# An antibody Fv against an Aspergillus inhibitor I9 domain

The surface this antibody covers is a patch of beta strands and adjoining loops on an inhibitor I9 domain-containing protein from Aspergillus.

Target sequence: MKSLPTLFLGCLSLSFANPIVVTYPKDTPPSVLENAMKSVIDAGGRITHRFQLINGFSADAPESAVQQISVQSAKYNPTIENDLPVSIQ

Starting Fv: VH: QVQLEQSGAEVKKPGSSVKVSCKASGPIRGLTVFSWVRQAPGQGLEWMGRILPNHGVTNYAQKFQGRVTFTADKSTATSYMELRSLKSEDTAVYYCARHPGILTYVGMDVWGLGTTVTVSS VL: DIVMTQSPLSLPVIPGEPASISCRSSQSLVLPLGHNTLDWYLQKPGQSPQLLIYLVSKRFSGVPDRFSGSGSGTDFTLTISRVEAEDVGVYYCLQDDIDSPATFGGGTKLEIK

Modelled complex:
């Protein structure tokens, strides 16, 4: 009787890219926004939309990028929303 | 019970200004996006604009550009709409409404009871 | 600004019968975020407006299931499968993408015959 190898697909807690919106006050320097978008890309995320009138962007981003944006731009009072129901797919 | 509490009715002369307040109350997180909507007697709803207080961003309908200013005070959870150079056609009920966030496309899920502004000589 | 055109302007209905209200936009409402940003509101006599439907077809909490929304692009419909006396009022569509000015339709007055 041959024993079959057991493939163990564990429930790893992965850092998934989740939909986010990052916005800044109107007078925030453009470099702050550009650096935030770069942090998303460098973490393996994707910029999905750059807003025209709102100073911000939407992205699919891992939690590490969200944390980095929060630290990097704390003095500019960013708002980060990361619970968009239609983008959960 | 009112989740958005608006200031009282106002009677104004042509050429003056009016400032209407809208205070969020209760346990609901209420200041992500405020919108202002007016309704003249016997007329439909007219979207005036929005303010995103955490972002310092306003969007105004083209009709009101240059005549309206929205502000907000995050510490008191209050939004303000100021309309200048009032005309008789600005006589209307002015509503504030909110929705929970930029990412959440729920629409205006909470409305104030409205503030009647009457512009007459 | 995007123009929203509603029809009919007035809609008399016998209780228990269906009703449909049309809303058409001057531009496609398919945005870069992949959503149609179209809402439906009801203003009952003497009341503030209330949200019925958001994102074209999603019923807001507490809204009866006889209300449904459909459409895409430029053409949208609110359907009431069986009109009740409490449904009287003026119905408004709204386009809103948060990043640009929003626009209401002109309204449709639903009346009981």
């Amino acid at each position: 009787m041959k024993s079959l190898p057991t493939l163990f697909l564990g429930c790893l807690s992965l850092s998934f890219a989740n939909p986010i919106v990052v916005t800044y006050p109107k007078d925030t320097p453009p470099s702050v926004l550009e650096n935030a978008m770069k942090s998303v890309i460098d973490a393996g995320g994707r910029i999905t939309h750059r807003f025209q009138l709102i100073n911000g962007f939407s992205a699919d981003a891992p939690e590490s990028a969200v944390q980095q944006i929060s630290v990097q731009s704390a003095k500019y009072n960013p708002t980060i929303e990361n619970d968009l129901p239609v983008s959960i797919q | 019970q009112v989740q958005l509490e608006q200031s009282g009715a106002e009677v104004k002369k042509p050429g003056s200004s009016v400032k209407v307040s809208c205070k969020a109350s209760g346990p609901i997180r209420g200041l992500t996006v405020f919108s202002w909507v007016r309704q003249a007697p016997g007329q439909g709803l007219e979207w005036m604009g929005r303010i995103l207080p955490n972002h310092g961003v306003t969007n105004y309908a083209q009709k009101f550009q240059g005549r309206v200013t929205f502000t907000a005070d995050k510490s008191t959870a209050t939004s303000y709409m100021e309309l200048r150079s009032l005309k008789s056609e600005d006589t209307a009920v002015y509503y504030c409404a909110r929705h929970p966030g930029i990412l959440t496309y729920v629409g205006m899920d909470v409305w104030g009871l409205g503030t009647t502004v009457t512009v007459s000589s | 600004d995007i123009v929203m055109t509603q029809s009919p302007l007035s809609l008399p209905v016998i209780p228990g019968e269906p009703a449909s209200i049309s809303c058409r936009s001057s531009q496609s409402l398919v945005l870069p975020l992949g959503h149609n940003t179209l809402d439906w509101y009801l203003q009952k006599p003497g009341q503030s407006p209330q949200l019925l439907i958001y994102l074209v077809s999603k019923r807001f909490s507490g809204v009866p299931d006889r209300f449904s929304g459909s459409g895409s692009g430029t053409d949208f419909t609110l359907t009431i499968s069986r009109v009740e006396a409490e449904d009287v009022g003026v119905y408004y569509c709204l386009q809103d993408d948060i990043d640009s000015p929003a626009t209401f339709g002109g309204g449709t007055k639903l009346e009981i015959k």

The strands contribute residues such as Val21, Thr23, His49, Thr79 and Glu81, while the loops include Tyr24 to Lys26 and Phe51 to Ile54. Target residues carry no prefix, and binder residues take H: or L: for the heavy or light chain, numbered sequentially along each. All structures here are computer models, and all effects on binding are predicted from them, not measured. Each step mutates the best design so far, called the reference.

## CDR-H2, CDR-L1 and the periphery

Step 1 is H:p.His55Leu/H:p.Thr104Ser/L:p.Pro32Leu. H:His55 hydrogen-bonds to Thr23 and, backbone to backbone, to Lys26; H:Thr104 grazes Leu84, and L:Pro32 rests on His49. Modelled with the target, the variant seems no different as a binder, and the reference stays. Its placement is too uncertain to interpret any new contacts.

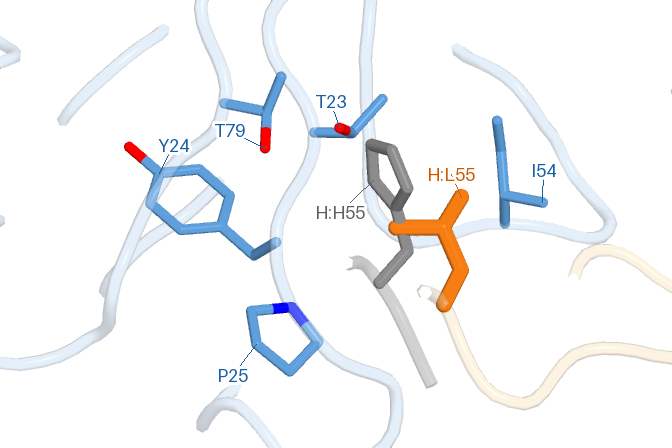
H:p.His55Leu near Thr23, Tyr24 and Pro25, with the old side chain in gray, the new in orange and target residues in blue. In every panel, a dashed line is a polar contact in that particular model; the description keeps to bonds found in a majority of the models.

Step 2 is H:p.Asn54Gln/L:p.Pro32Leu/L:p.Thr37Phe. H:Asn54 brushes Pro25, L:Pro32 meets His49, and L:Thr37 has no lasting contact. The predicted grip tightens greatly, and this becomes the reference. L:Leu32 reaches Phe51 as well as His49, the binder shifts, and H:His55 gains a hydrogen bond to Thr79. Neither H:Gln54 nor L:Phe37 steadily touches the target. Covering the aromatic ring with leucine may help, though no mutation is isolated.

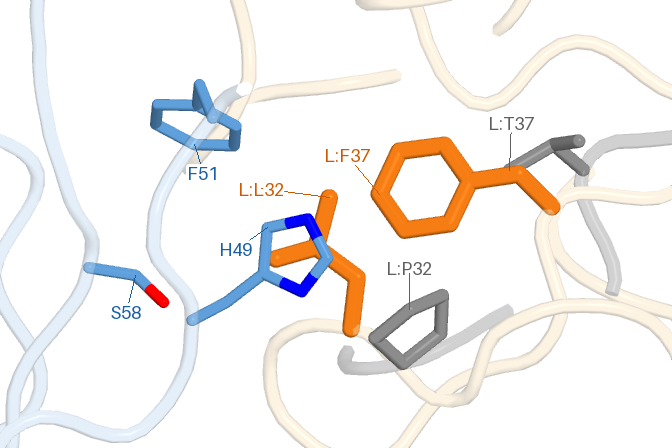
L:p.Pro32Leu/L:p.Thr37Phe, with His49, Phe51 and Ser58.

Step 3, H:p.Val106Lys, changes a CDR-H3 residue with no regular target partner. The variant should bind more tightly than the reference, and replaces it. The lysine finds no partner either; elsewhere, H:Val57 meets Leu53 and H:His55 loses its bond to Thr79. These contacts do not explain the gain.

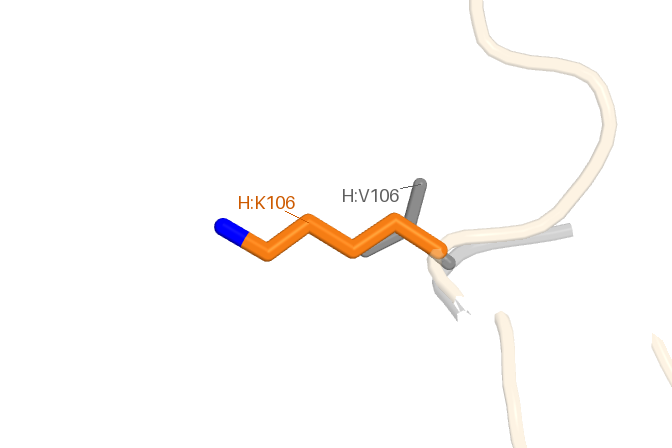
H:p.Val106Lys, with no target residue near enough to draw.

## The strand at Glu81 and the neighbouring loops

Step 4 is H:p.Leu31Ile/H:p.Leu103Ala. H:Leu31 lies on Thr23, while H:Leu103 covers Pro19, Glu81 and Asn82 and hydrogen-bonds to Glu81 through its backbone. Computed affinity moves sharply downward, and the pair is dropped. H:Ile31 now lies on Thr79 and Glu81. H:Ala103 keeps the backbone bond and touches Val21, but gives up Pro19 and Asn82. Lost packing at H:103 is a plausible cost, although the isoleucine may contribute.

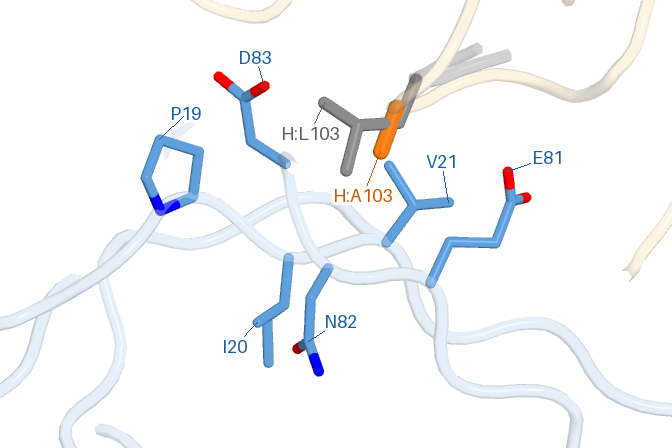
H:p.Leu103Ala among Pro19, Val21, Glu81 and Asn82.

Step 5 is H:p.Leu52Gly/H:p.Gly101Arg/L:p.Leu32Val. H:Leu52 sits against Ile54, H:Gly101 just reaches Glu81, and L:Leu32 spans His49 and Phe51. With these mutations, predicted affinity falls steeply, so none is kept. H:Gly52 leaves Ile54, L:Val32 leaves Phe51, and the backbone bond to Lys26 disappears. H:Arg101 does lie against Glu81, but any charge attraction seems insufficient to offset shortened hydrophobic side chains or a disturbed CDR-H3.

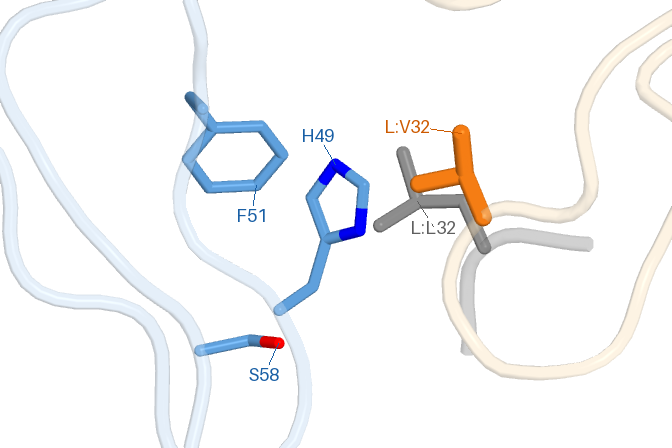
L:p.Leu32Val beside His49, Phe51 and Ser58.

Step 6 is H:p.His55Trp/H:p.Thr104Arg. H:His55 contacts Thr23, Tyr24 and the Lys26 backbone, and H:Thr104 hydrogen-bonds to Glu81. In the model, the pair appears to impair binding severely and is discarded. H:Trp55 touches Thr23 and Ile54 without the histidine's hydrogen bonds, and H:Arg104 only skims Glu81 to Asp83. Bonds from H:Ile102 to Glu81 and from L:Asp99 to Ile54 also go, suggesting that the added bulk unseats neighbouring contacts.

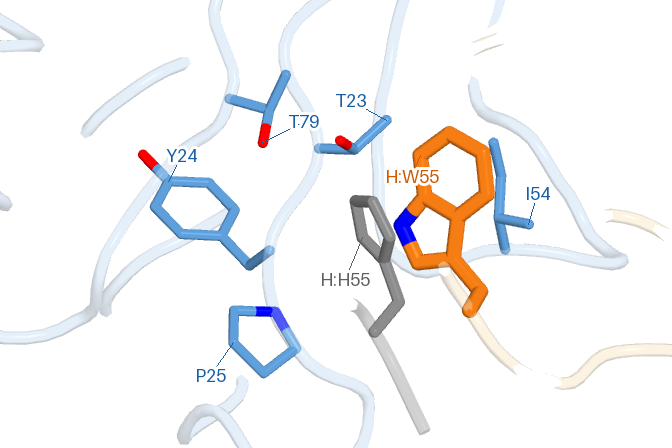
H:p.His55Trp with Thr23, Tyr24, Pro25 and Ile54.

Step 7 is L:p.Asp99Ser. This CDR-L3 aspartate nestles against Phe51, Gln52 and Leu53 and hydrogen-bonds to the backbone of Gln52, Leu53 and Ile54. The modelled variant is seemingly a far weaker binder, and the reference stands. Serine retains only the Phe51 contact. A carboxylate can accept hydrogen bonds from successive backbone NH groups, which a short, neutral hydroxyl probably cannot match. Here the loss belongs to a single mutation.

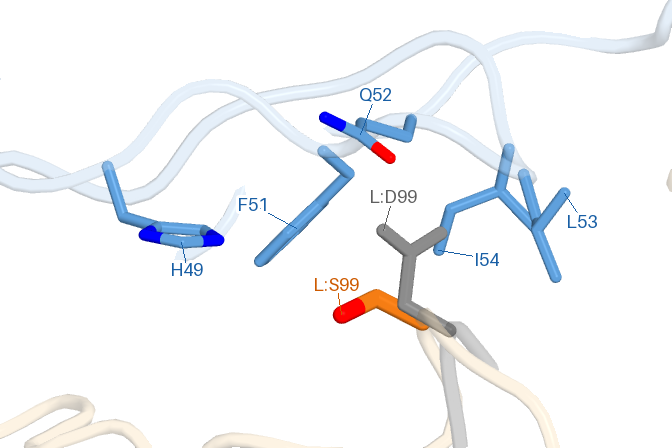
L:p.Asp99Ser at the loop from Phe51 to Ile54.

Step 8 is H:p.Leu103Asn/H:p.Thr104Asn. The leucine covers Pro19, Glu81 and Asn82, and the threonine bonds to Glu81. The predicted grip loosens greatly, and neither mutation is retained. No dependable bound arrangement emerges, so the idea that polar asparagine is a poor substitute for leucine's hydrocarbon surface rests on chemistry alone.

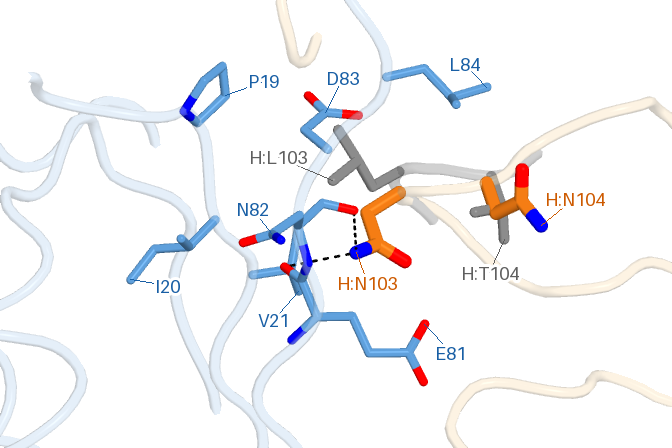
H:p.Leu103Asn/H:p.Thr104Asn near Pro19, Glu81 and Asn82.

Step 9 is H:p.His55Leu/L:p.Val30Ile. H:His55 lies over Thr23 and Tyr24, bonding to Thr23 and Lys26, while L:Val30 grazes His49. The variant should bind more tightly and becomes the reference. H:Leu55 gives up the Thr23 hydrogen bond, keeps the other contacts and reaches Ile54, from which H:Leu52 recedes. L:Ile30 still only grazes His49, and L:Leu33 gains Val21. Nonpolar packing may repay the lost bond, but the same leucine came with no gain in step 1, so the accompanying residues probably matter.

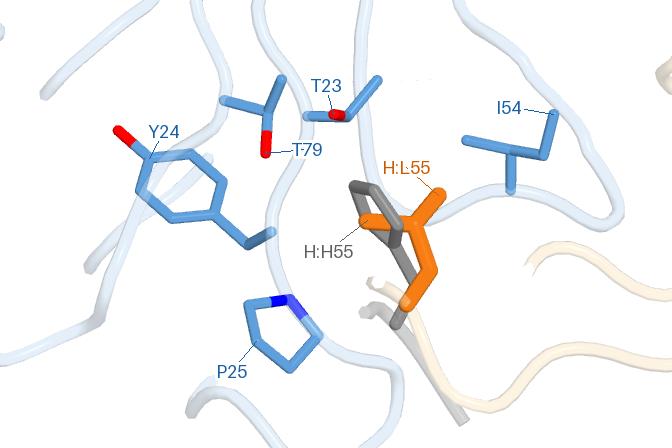
H:p.His55Leu with Thr23, Tyr24, Pro25 and Ile54.

Step 10 is H:p.Gly101Asp/L:p.Asp99Thr. The glycine lies at the edge of Glu81, and the aspartate holds the backbone from Gln52 to Ile54. Expected affinity moves far downward, leaving the reference unchanged. The complex cannot be modelled reliably. Removing the light-chain carboxylate and placing a negative charge near Glu81 are both plausible penalties.

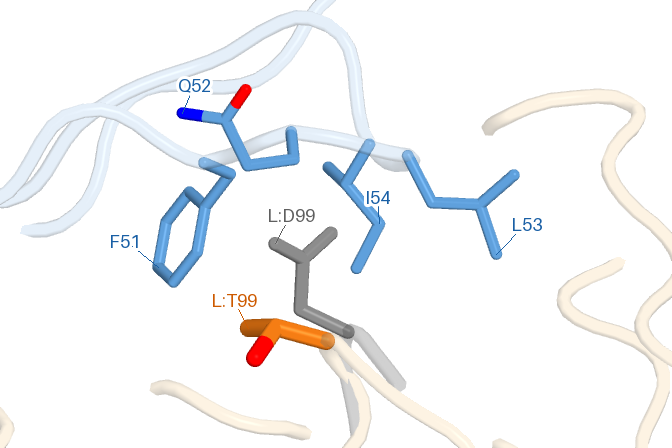
L:p.Asp99Thr, overlaid on the reference's pose, with Phe51 to Ile54.

Step 11 is H:p.Val57Asn/H:p.Ile102Tyr/H:p.Leu103Ser. H:Val57 touches Leu53, H:Ile102 bridges Val21 and Phe51, and H:Leu103 covers Pro19, Glu81 and Asn82. With these introduced, computed affinity falls heavily, and the variant is set aside. The binder shifts, with H:Asn57 bonding to the Leu53 backbone, H:Tyr102 lying on Phe51 and Ile54, and H:Ser103 bonding to Glu81. However, the CDR-H3 backbone no longer bonds to Glu81. The new polar contacts apparently cannot replace that loop's original fit.

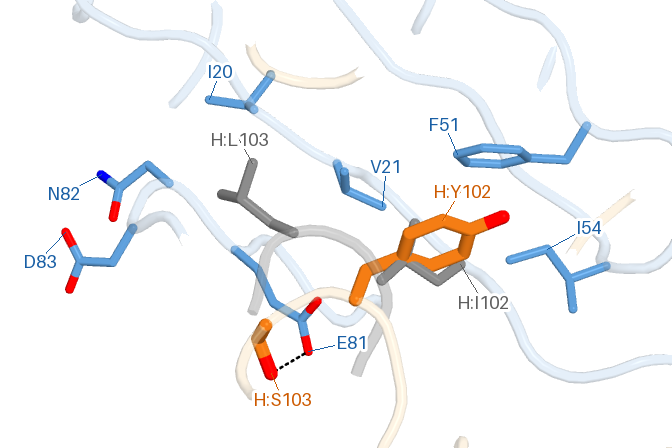
H:p.Ile102Tyr/H:p.Leu103Ser with Val21, Phe51, Ile54 and Glu81.

## Around Leu53 and Lys26

Step 12 is H:p.Val57Thr/H:p.His99Ser. H:Val57 rests on Leu53, and H:His99 makes no consistent target contact. The modelled pair appears to enhance binding and is carried forward. H:Thr57, similar to valine in shape, keeps Leu53; H:Ser99 stays off the target, and H:Gln54 settles against Thr79. A subtle adjustment of the loops is possible, but the contacts offer no clear explanation.

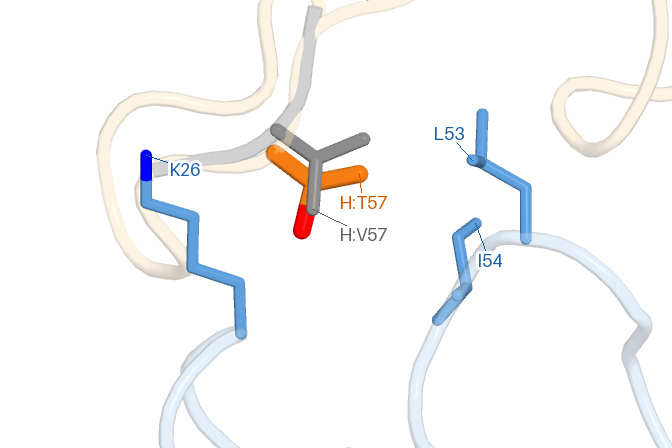
H:p.Val57Thr near Lys26, Leu53 and Ile54.

Step 13 is H:p.Leu55Ser/H:p.Thr57Ile/L:p.Leu33Val. H:Leu55 covers Thr23 to Pro25, H:Thr57 touches Leu53, and L:Leu33 meets Val21 and Ser58. The variant should bind less tightly than the reference and is not kept. H:Ser55 retains only the backbone bond to Lys26, and L:Val33 scarcely reaches its partners. H:Ile57 moves to Lys26, Ile54 and Asn55, which apparently does not repay the packing lost by the shortened residues.

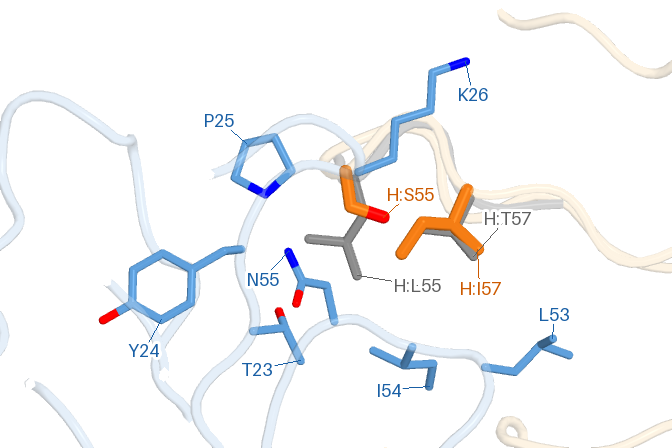
H:p.Leu55Ser/H:p.Thr57Ile with Thr23 to Lys26 and Leu53 to Asn55.

Step 14 is H:p.Asn59Tyr/L:p.Asp99Leu. Both original residues touch Leu53, and the aspartate bonds to the surrounding backbone. The modelled variant is seemingly a weaker binder, so the reference remains. L:Leu99 touches only Phe51, while H:Tyr59 lies against Leu53 and Ile54 and bonds to their backbone. The tyrosine may partly stand in for the aspartate, which would fit a smaller loss than in step 7.

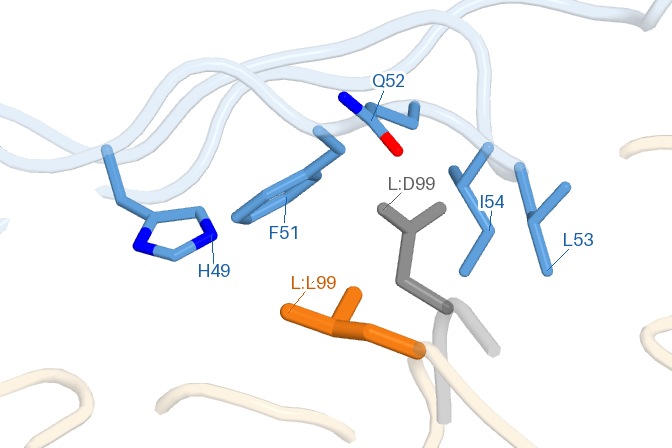
L:p.Asp99Leu beside His49 and Phe51 to Ile54.

## Across the site from Thr79 to Ile54

Step 15 is H:p.Leu31Val/H:p.Asn59Arg. H:Leu31 now spans Thr23, Thr79 and Glu81, and H:Asn59 meets Leu53. The computed grip loosens, and the pair is dropped. H:Val31 reaches only Thr79; H:Arg59 keeps Leu53, but H:Thr57 moves from it to Lys26. Valine's shorter reach or arginine's bulk could be responsible.

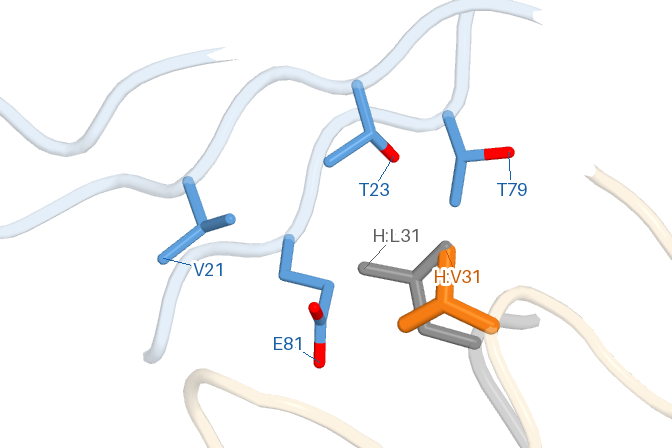
H:p.Leu31Val with Val21, Thr23, Thr79 and Glu81.

Step 16, H:p.Gly101Leu, adds a side chain where glycine only brushes Glu81. Predicted affinity falls sharply, and the glycine stays. H:Leu101 contacts Glu81, but H:Leu31 loses Thr23 and Glu81, and H:Gln54 loses Thr79. A side chain here probably crowds its neighbours or disfavours a backbone shape that glycine allows, consistent with the arginine and aspartate variants.

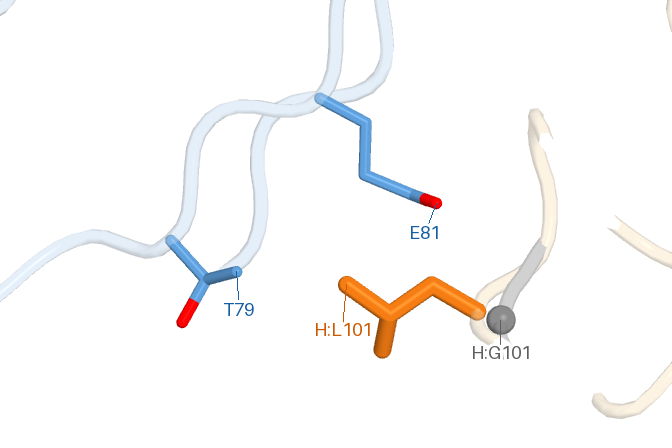
H:p.Gly101Leu beside Thr79 and Glu81.

Step 17 is L:p.Leu33Glu/L:p.Asp99Thr. The leucine covers Val21 and Ser58, and the aspartate engages Phe51 to Ile54. In the model, the pair appears to impair binding greatly and is discarded. L:Glu33 turns to Pro19, while L:Thr99 keeps Phe51 and bonds only backbone to backbone with Leu53. The missing carboxylate is again a likely cause, and a charged residue may also suit the nonpolar Val21 poorly.

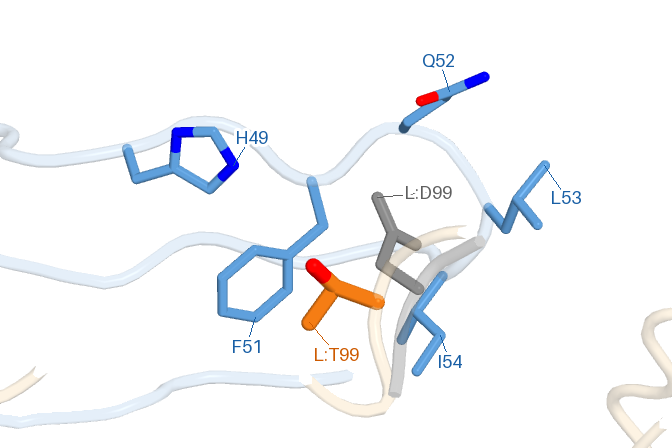
L:p.Asp99Thr with His49 and Phe51 to Ile54.

Step 18 is H:p.Leu52Ile/H:p.Gly56Asp. The original residues lightly touch Ile54 and Lys26, respectively. Modelled in the complex, the variant seems no different as a binder, and the reference is retained. H:Ile52 sits more fully on Ile54 and H:Gln54 bonds to Thr79, but H:Asp56 still hardly reaches Lys26. Opposite charges probably gain little without close pairing.

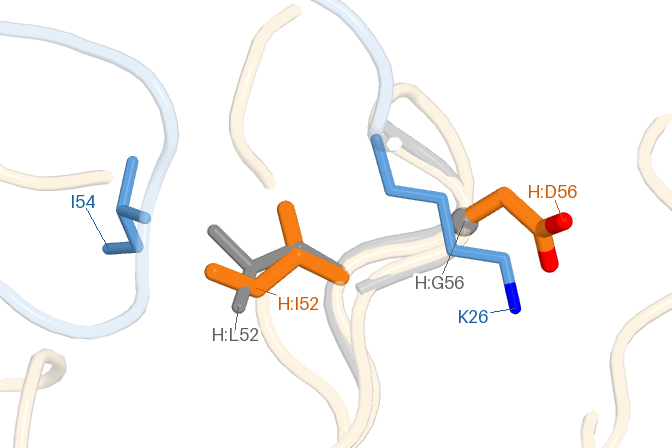
H:p.Leu52Ile/H:p.Gly56Asp near Lys26 and Ile54.

## The whole interface

The best design is the one from step 12, carrying H:p.Asn54Gln/H:p.His55Leu/H:p.Val57Thr/H:p.His99Ser/H:p.Val106Lys and L:p.Val30Ile/L:p.Pro32Leu/L:p.Thr37Phe. It is predicted to bind far better than the start, and its interface is modelled with confidence.

Final Fv: VH: QVQLEQSGAEVKKPGSSVKVSCKASGPIRGLTVFSWVRQAPGQGLEWMGRILPQLGTTNYAQKFQGRVTFTADKSTATSYMELRSLKSEDTAVYYCARSPGILTYKGMDVWGLGTTVTVSS VL: DIVMTQSPLSLPVIPGEPASISCRSSQSLILLLGHNFLDWYLQKPGQSPQLLIYLVSKRFSGVPDRFSGSGSGTDFTLTISRVEAEDVGVYYCLQDDIDSPATFGGGTKLEIK

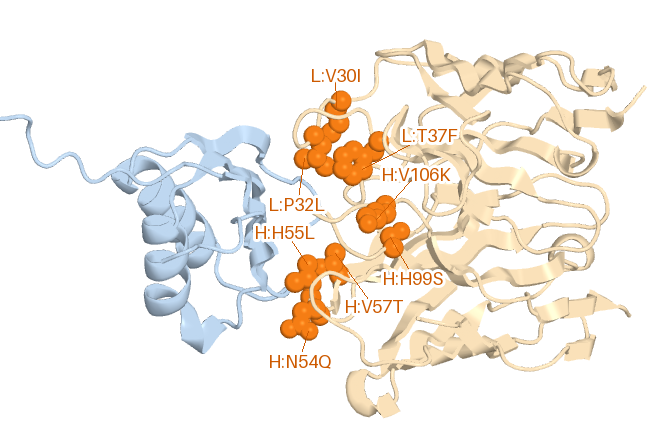
The whole final complex, with the target pale blue, the binder pale orange and side chains that differ from the start as orange spheres.

The predictions most clearly favor an aspartate at L:99, bonded to the backbone from Gln52 to Ile54, and a glycine at H:101, since single mutations at each are very costly. Combined mutations suggest keeping the aliphatic H:Ile102 and H:Leu103 over Val21, Phe51 and Pro19, with their backbone and H:Thr104 bonded to Glu81.

Around this core, the predictions favor leucine-sized nonpolar side chains: H:31 over Thr23, Thr79 and Glu81, H:55 along Thr23 to Pro25, L:32 on His49 and Phe51, and L:33 on Val21 and Ser58. The compact H:Thr57 and H:Asn59 flank Leu53, and lysine is preferred to valine at H:106 despite making no steady contact.

They disfavor shortening those leucines, adding bulk at H:101, and giving up the L:99 carboxylate. Variants that place an opposite charge near Glu81 or Lys26 show no predicted benefit, and new contacts seem to help little when they displace the existing backbone hydrogen bonds.